# The interface between a minibinder and a DinB superfamily protein

The starting design was a 65-residue minibinder that lay against a DinB superfamily protein from Bacteroidota, using mainly its N-terminal loop and its first and third helices. All structures and binding outcomes described here came from computation rather than experiment.

Target sequence: MTTEFTQLFSRDLDRLQAEIQAFRKESNLWMTKGDIKNSAGNLCLHLMGNLRTYIGRNMGSYAYVRDRDAEFALKDIPAEIVLNQIKETKALVVATLTQMAPEDLEAPHKEEVFGYAMSNRYFLLHLLAHLSYHLGQINYLRRVLEE

Starting design: RKKSMTELLIELIRSKNLKALKKFKKELKKAKVSKKARKFFMKEYRRAAKSIRAARKQGISGGKN

This is the structural model for those sequences.
């Protein structure tokens, strides 16, 4: 299972990198349209903070202090910085997952994020779905803004 | 493990104290980043410094971290 998780997170973080690179106008990373509340750039920052926290910190030994409000408040970050964050997060996620023993997957997750207990295995499924969900939002917002 | 400049920025924003502000500036001077990235980080440094100074003037401190 850690092999499959490693492959799928790696694949989808590569897709995220490609989506950020695909923005033809860098300022569009920080734009919204209509009733959309969060830019592609802010969703990307959110994904980086989410994965660093719940995989890197909670399932590994990564010393990370998350500020979720900053993930949505920071604006106009150069694309090169965002792309580097994705690269660093991918490396952290891969390193953490490849070091997990099979029994670590069955252990309860350190944090009850949704108000009920779940295994690290179940939480990794959630995190992968969450990454894919926001990846789809970023893809669609880019196409809308850059039409 | 060495923290990236973006990790240090998040810590600065969260902690809002002089110690974190000085650490951020020191690490930025050492960082091997593009001119564009350095300009962005300097802008964020100046914004944090203003916020910390304003809080200290009003007797509000973010220095407990």
């Amino acid at each position: 299972m850690t092999t499959e998780f490693t492959q799928l997170f790696s694949r989808d973080l590569d897709r995220l990198q490609a989506e950020i690179q695909a923005f033809r106008k860098e300022s569009n990373l920080w734009m919204t349209k209509g009733d959309i509340k969060n830019s592609a750039g802010n969703l990307c920052l959110h994904l980086m903070g989410n994965l660093r926290t719940y995989i890197g910190r909670n399932m590994g030994s990564y010393a990370y202090v998350r500020d979720r409000d900053a993930e949505f408040a920071l604006k106009d970050i150069p694309a090169e910085i965002v792309l580097n964050q994705i690269k660093e997060t991918k490396a952290l996620v891969v390193a953490t997952l490849t070091q997990m023993a099979p029994e670590d997957l069955e252990a309860p997750h350190k944090e009850e994020v949704f108000g009920y207990a779940m295994s690290n295995r179940y939480f990794l499924l959630h995190l992968l779905a969450h990454l894919s969900y926001h990846l789809g939002q970023i893809n669609y917002l880019r196409r809308v803004l850059e039409e | 493990r060495k923290k990236s400049m973006t990790e240090l920025l998040i810590e600065l924003i969260r902690s809002k104290n002089l110690k974190a502000l000085k650490k951020f500036k020191k690490e930025l001077k050492k960082a091997k980043v593009s001119k564009k990235a350095r300009k962005f980080f300097m802008k964020e440094y100046r914004r944090a410094a203003k916020s910390i100074r304003a809080a200290r003037k009003q007797g509000i401190s973010g220095g407990k971290n």

At the binder's N-terminal end, Arg1 and Glu7 met the target's Tyr62, Ser4 hydrogen-bonded to its Glu88, and Thr6 rested on its Gln85. Further along helix 1, Ile13 and Arg14 lay against a long target loop and the adjoining Ala70. In helix 3, Lys36 paired with the target's Glu26, while Ala37, Phe40 and Phe41 gathered around its Ile81.

## Helix 3 and the surface around Ile81

In trial 1, K36E gave an estimated affinity far below that of the starting design. Lys36 had formed a salt bridge with the target's Glu26 and leaned on Pro78, whereas the variant could not be placed reliably. Reversing the charge probably turned attraction into repulsion.

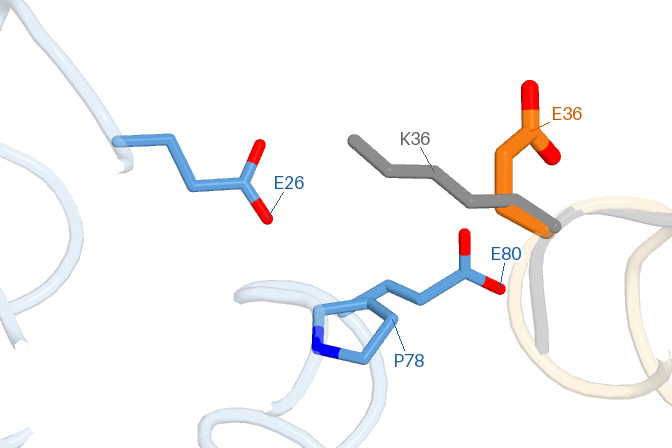
K36E on the earlier pose, with the old side chain gray, the new one orange, and target Glu26, Pro78 and Glu80 blue. These views use one predicted model apiece and draw its polar contacts as dashes; a bond that most other predictions lack is treated as absent in the text.

With R1M+F40I in trial 2, predicted binding dropped sharply. Arg1 had rested on the target's Tyr62, and Phe40 on Ile77, Pro78 and Ile81. No dependable pose remained. Isoleucine may cover that nonpolar patch less well than a ring, although the mutations were not separated.

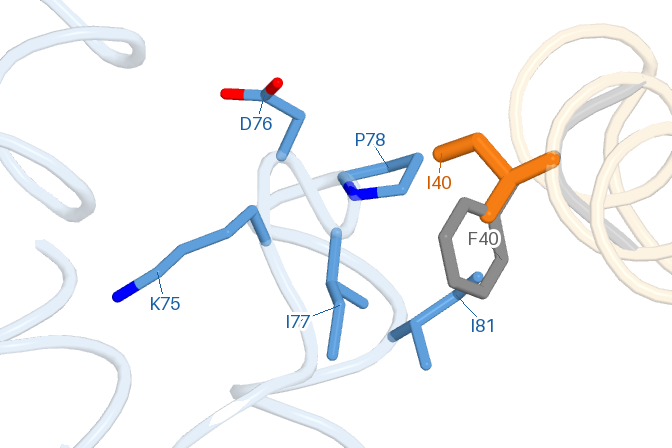
F40I on the earlier pose, near target Ile77, Pro78 and Ile81.

In trial 3, F40W tightened the modelled grip and became the best design so far. Tryptophan kept the contacts with the target's Ile77, Pro78 and Ile81, reached Leu74, and hydrogen-bonded to the backbone of Asp76. Its larger ring and indole NH apparently outweighed the loss of the binder's Ile13 packing against Ala70 and Leu74.

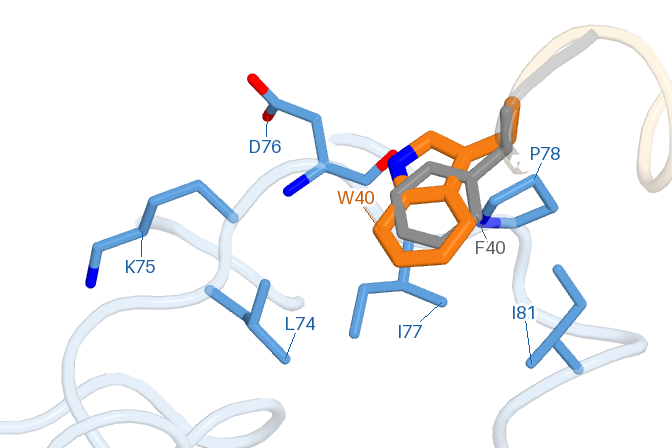
F40W among target Leu74, Asp76, Ile77, Pro78 and Ile81.

F41M, in trial 4, was a large step backward in predicted binding. Phe41 had lain against the target's Ile81, and with methionine the complex became uncertain. A rigid ring may support this contact, or the binder's own fold, better than a flexible chain.

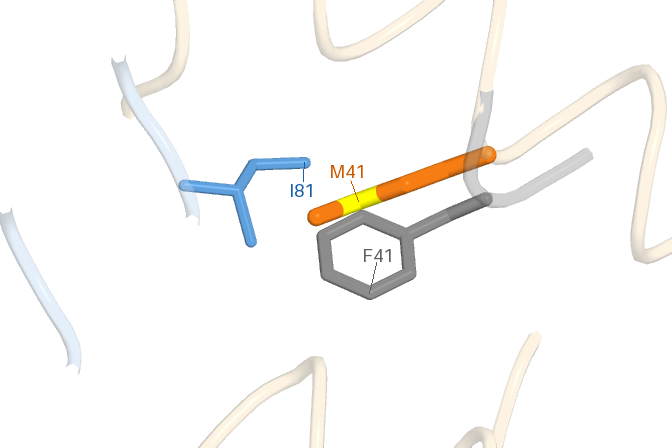
F41M beside target Ile81.

The R1A+K36Q+E44D variant of trial 5 had a much lower estimated affinity than the best design so far, and no convincing pose. Glutamine lacks the charge for a salt bridge to the target's Glu26, a plausible cause. However, the Arg1 side chain that met Tyr62 was also removed, and Glu44, which had only grazed Leu74, was shortened.

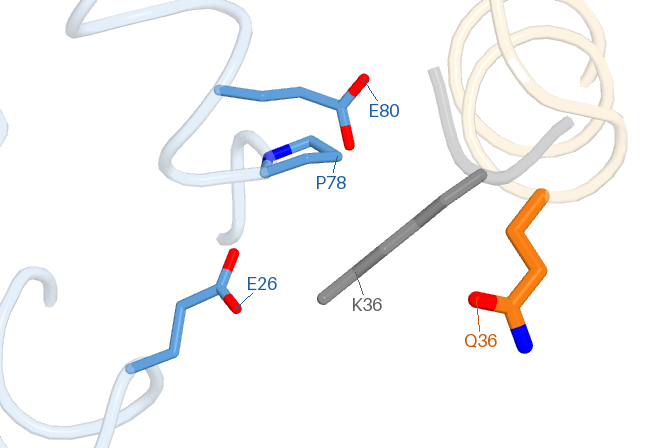
K36Q on the earlier pose, near target Glu26, Pro78 and Glu80.

Given I10F+W40Y+E44M in trial 6, computed binding fell. Tyr40 kept the target's Ile77, Pro78 and Ile81 but lost Leu74 and the Asp76 backbone bond, which may explain the decline. Phe10 settled on Ala70 and Leu74, which Ile10 had only brushed, and Met44 remained peripheral. The binder's Glu7 gained a salt bridge to Arg52 but also approached the like-charged Glu88.

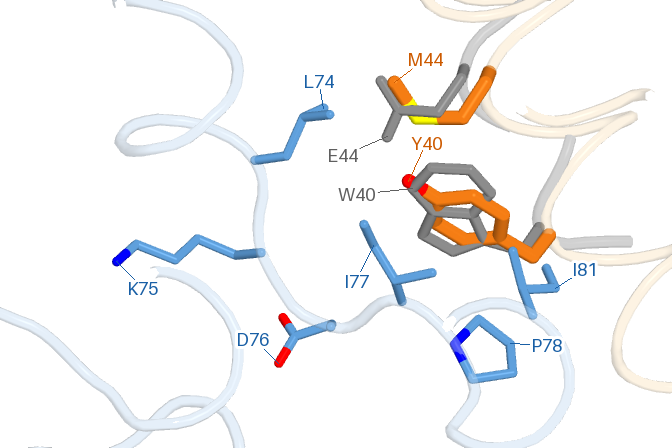
W40Y and E44M near target Leu74, Asp76, Ile77 and Ile81.

## Helix 1 and the loop around Tyr62

In trial 7, E7D+R14L left the modelled grip far looser than before. Glu7 had hydrogen-bonded to the target's Tyr62, and Arg14 had lain along Val65 and Asp67. Without a reliable pose, neither mutation could be singled out, though leucine may be ill suited to lie beside an aspartate.

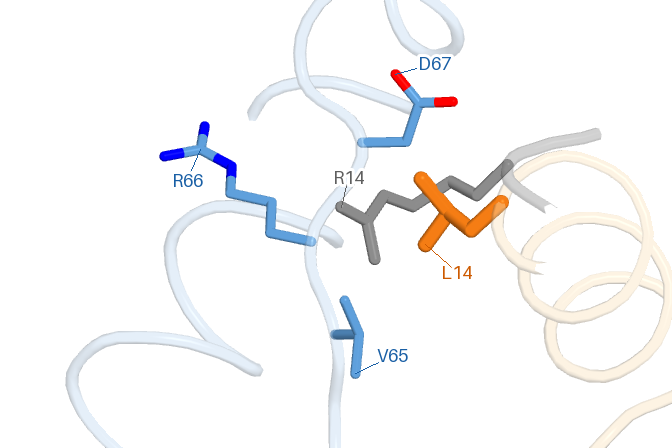
R14L beside target Val65, Arg66 and Asp67.

Trial 8, I13H+R14Y+W40L, was a major setback in predicted binding. Ile13 had been marginal in this background, Arg14 had met the target's Val65 and Asp67, and Trp40 had spanned Leu74 to Ile81. The variant found no clear placement. Losing the indole was a likely contributor, given trial 3.

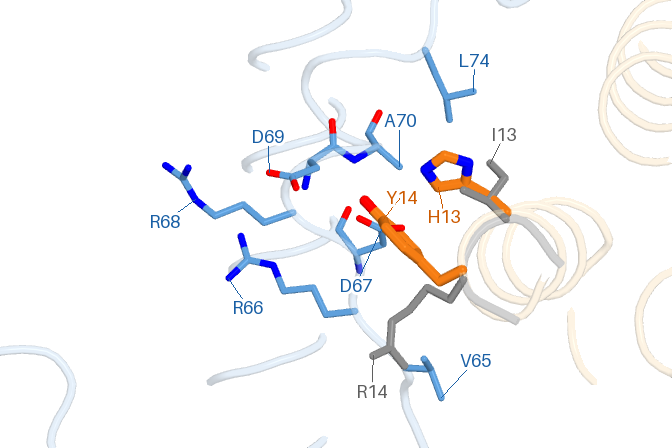
R14Y and I13H on the earlier pose, near target Val65, Asp67, Ala70 and Leu74.

For R1M+S4Y+K36Y in trial 9, estimated affinity was far lower than for the best design so far, and the pose was again unresolved. Arg1 had contacted the target's Tyr62, while Ser4 had only skimmed Glu88. As in trials 1 and 5, the positive charge facing Glu26 was gone, suggesting a shared cause.

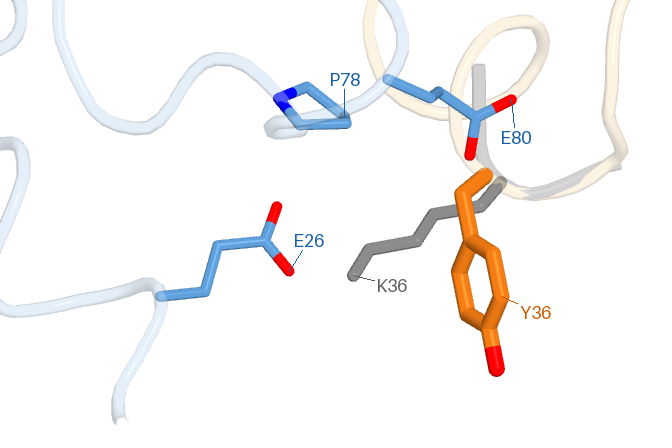
K36Y on the earlier pose, near target Glu26, Pro78 and Glu80.

With R1Q+E7D+R14A in trial 10, predicted binding rose, and all three mutations were carried forward. Gln1 kept the target's Tyr62 and added packing on Leu92 and hydrogen bonds to the backbone of Glu88 and Leu92. Asp7 retained the Tyr62 hydrogen bond, nestled against Tyr62 and Tyr64, and formed a salt bridge with Arg52. Ala14 touched only Asp67. The binder's Lys3 and Ser4 also bonded to the Ala63 backbone and Glu88, respectively. Since E7D had featured in trial 7, its accompanying mutations evidently mattered.

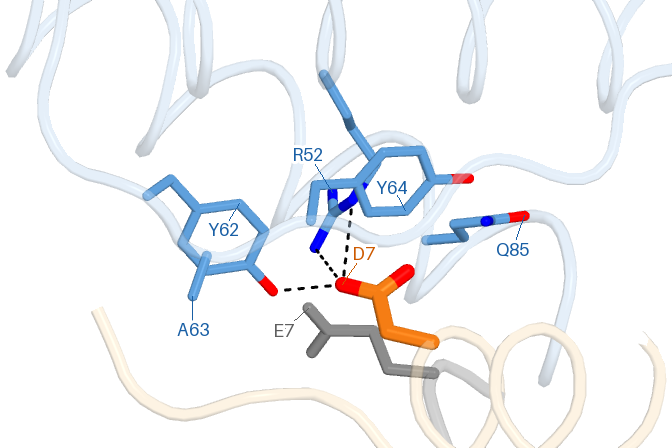
E7D among target Arg52, Tyr62, Tyr64 and Gln85.

In trial 11, Q1I+E11K+I13E greatly loosened the modelled grip, leaving no trustworthy pose. Isoleucine cannot make the side-chain hydrogen bonds available to Gln1, and E11K reversed a charge beside the target's Val65. I13E put a carboxylate where Ile13 had once more been packing against Ala70 and Leu74. Any of these could have contributed.

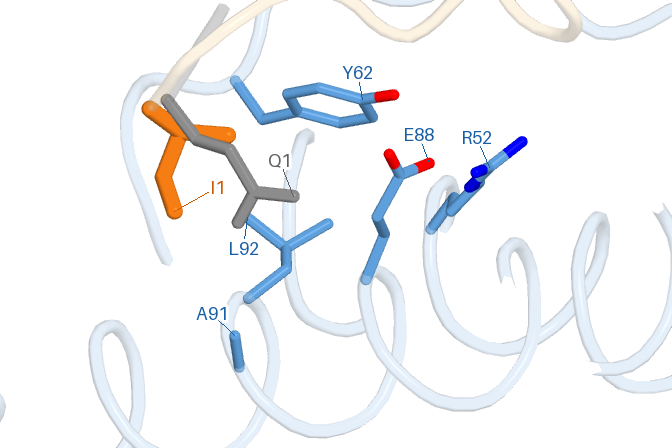
Q1I near target Tyr62, Glu88 and Leu92.

I10L, in trial 12, was a large step backward in computed binding. Ile10 had rested on the target's Asp67, whereas leucine only brushed Tyr64, Asp67 and Ala70. The binder's Lys3 lost its bond to Ala63, Asp7 its packing on Tyr62, and Glu11 its contact with Val65. The different branching may have unsettled helix 1 along this loop.

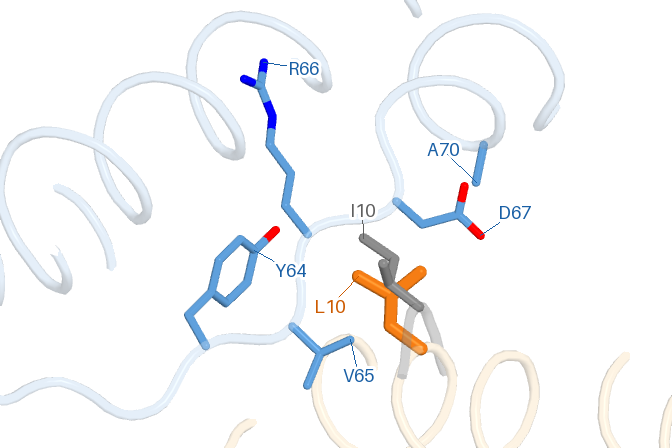
I10L near target Tyr64, Asp67 and Ala70.

The D7E variant of trial 13 had a lower estimated affinity than the best design so far. Glutamate kept the hydrogen bond to the target's Tyr62 but lost the Arg52 salt bridge and came close to Glu88. The binder's Lys3 bond to Ala63 was among the other losses. The shorter aspartate seemed to position the charge better.

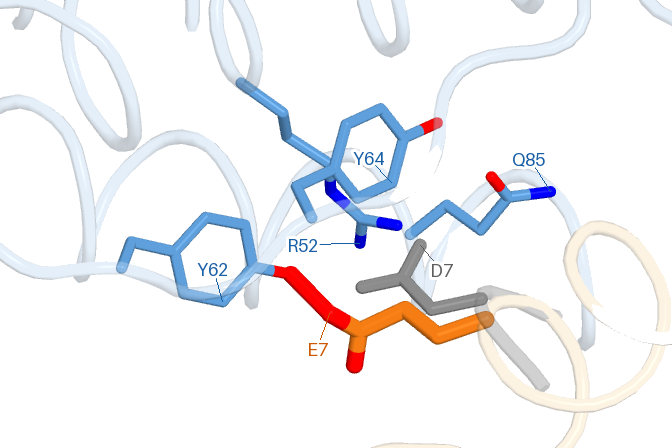
D7E among target Arg52, Tyr62, Tyr64 and Gln85.

## The contacts around Gln85 and Glu26

Given T6M+K36R in trial 14, predicted binding rose, making this the best design so far. Met6 kept threonine's contact with the target's Gln85 and extended to Ile81, while Arg36 preserved the Glu26 salt bridge and Pro78 contact. The binder's Ser4 and Asp7 gained hydrogen bonds to Gln85. Added nonpolar coverage may have helped, but neither mutation was tested alone.

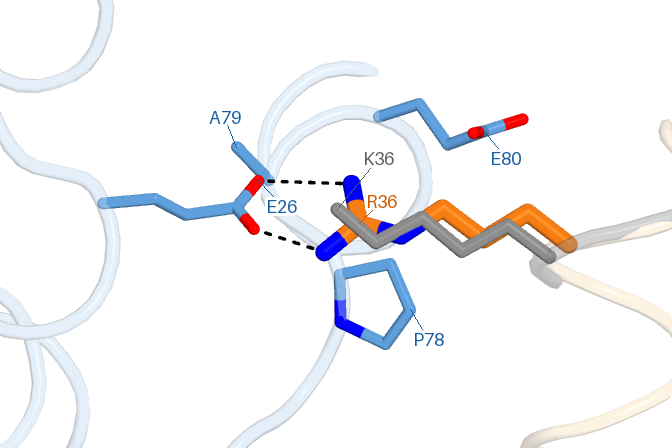
K36R near target Glu26, Pro78 and Glu80.

## The N-terminal loop and helix 1

In trial 15, I13L left the modelled grip about as tight as before and was not retained. Leucine kept the target's Leu74 but lost Ala70, while the backbone of the binder's Ala14 gained a hydrogen bond to Asp67. These changes may have offset each other.

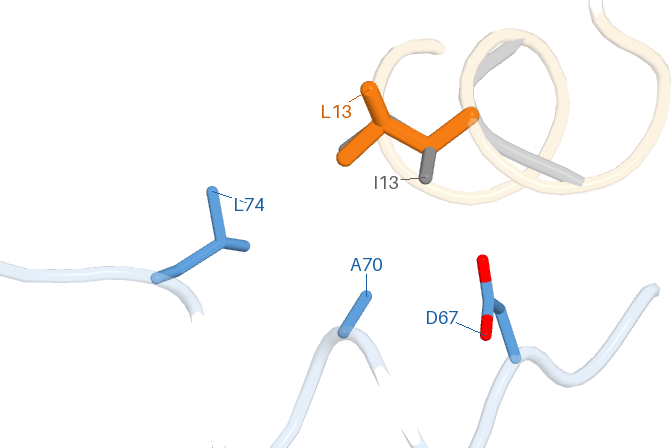
I13L near target Asp67, Ala70 and Leu74.

S4P+I10Y+E44A, in trial 16, was neither a gain nor a loss in predicted binding and was set aside. Pro4 exchanged hydrogen bonds to the target's Gln85 and Glu88 for packing on Glu88, and Ala44 gave up a glancing contact with Leu74. The binder's Gln1 also lost its packing, and Asp7 its Gln85 bond. Tyr10 lay on Ala70, Glu71 and Leu74 instead of Asp67, perhaps compensating.

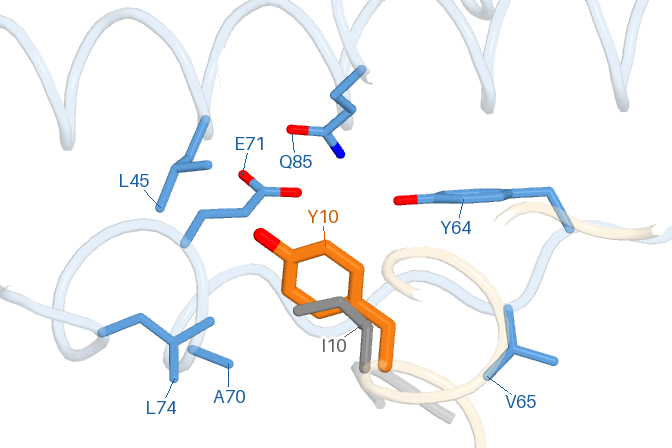
I10Y near target Ala70, Glu71 and Leu74.

For Q1E+S4K+I10V in trial 17, estimated affinity was below that of the best design so far. Glu1 no longer held the target's Tyr62 or Leu92, possibly because Glu88 repelled it. Lys4 merely rested on Glu88, and positions 4 and 7 lost their bonds to Gln85. Val10 kept the Asp67 contact, so the visible losses centered on the binder's N-terminal end.

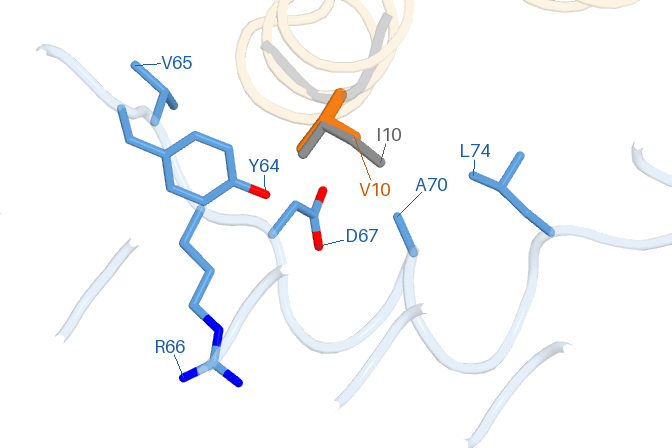
I10V near target Val65, Asp67 and Ala70.

With K2Y+K3H+S4D in trial 18, computed binding dropped. Tyr2 engaged the target's Glu80, Ile81 and Asn84, whereas Lys2 had grazed Tyr62. His3 exchanged Ala63 for Arg52, Tyr62 and Glu88. Asp4 made no lasting contact, perhaps repelled by Glu88, and the binder's Gln1 packing and Asp7 bond to Gln85 disappeared. The loop seemed to have rearranged at a net cost.

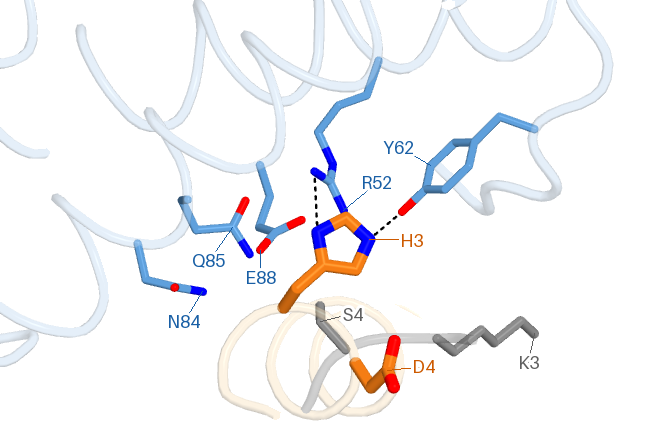
K3H and S4D, with the old binder laid onto the new pose, near target Arg52, Tyr62, Gln85 and Glu88.

In trial 19, S4Y made the modelled grip neither tighter nor looser and was not kept. Tyrosine lay against the target's Glu88 in place of serine's hydrogen bonds, and the binder's Gln1, Lys3 and Asp7 each gave up a contact. The contacts alone did not explain this tolerance.

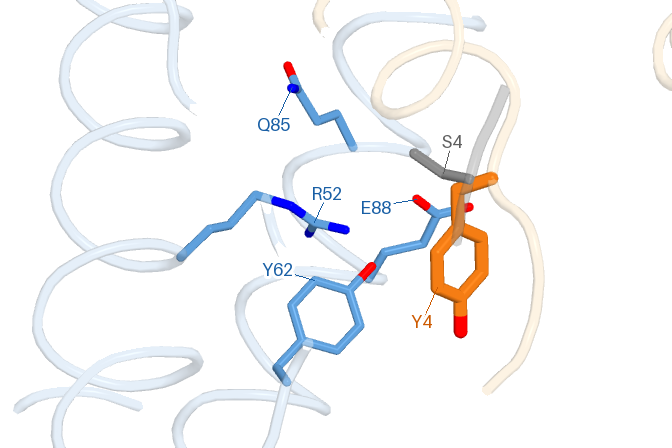
S4Y near target Tyr62, Gln85 and Glu88.

## The interface as a whole

The best design overall came from trial 14 and carried R1Q+T6M+E7D+R14A+K36R+F40W. It was predicted to bind far better than the starting design, with a confidently modelled interface.

Final design: QKKSMMDLLIELIASKNLKALKKFKKELKKAKVSKRARKWFMKEYRRAAKSIRAARKQGISGGKN

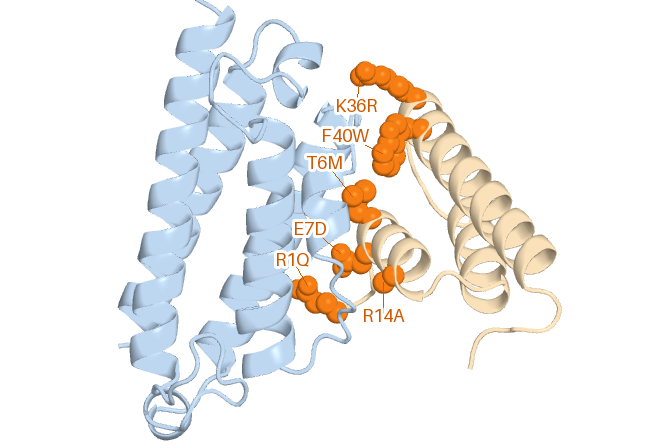
The final complex, with the target pale blue, the binder pale orange, and side chains that differ from the start as orange spheres.

In the binder's helix 3, the predictions favored tryptophan at position 40, covering the target's Leu74, Ile77, Pro78 and Ile81 and bonding to the Asp76 backbone. They also favored phenylalanine at 41 against Ile81, and lysine or arginine at 36 opposite Glu26. In helix 1, they preferred aspartate to glutamate at 7, beside the target's Arg52 and Tyr62, and accepted isoleucine or leucine at 13. Gln1, Met6 and Ala14 belonged to favorable combinations without being isolated, while position 4 tolerated serine, tyrosine and, in combination, proline.

The predictions argued against removing the positive charge at binder position 36, shrinking the ring at 40, or placing methionine at 41 or leucine at 10. More tentatively, they disfavored acidic side chains at positions 1 and 4, near the target's Glu88.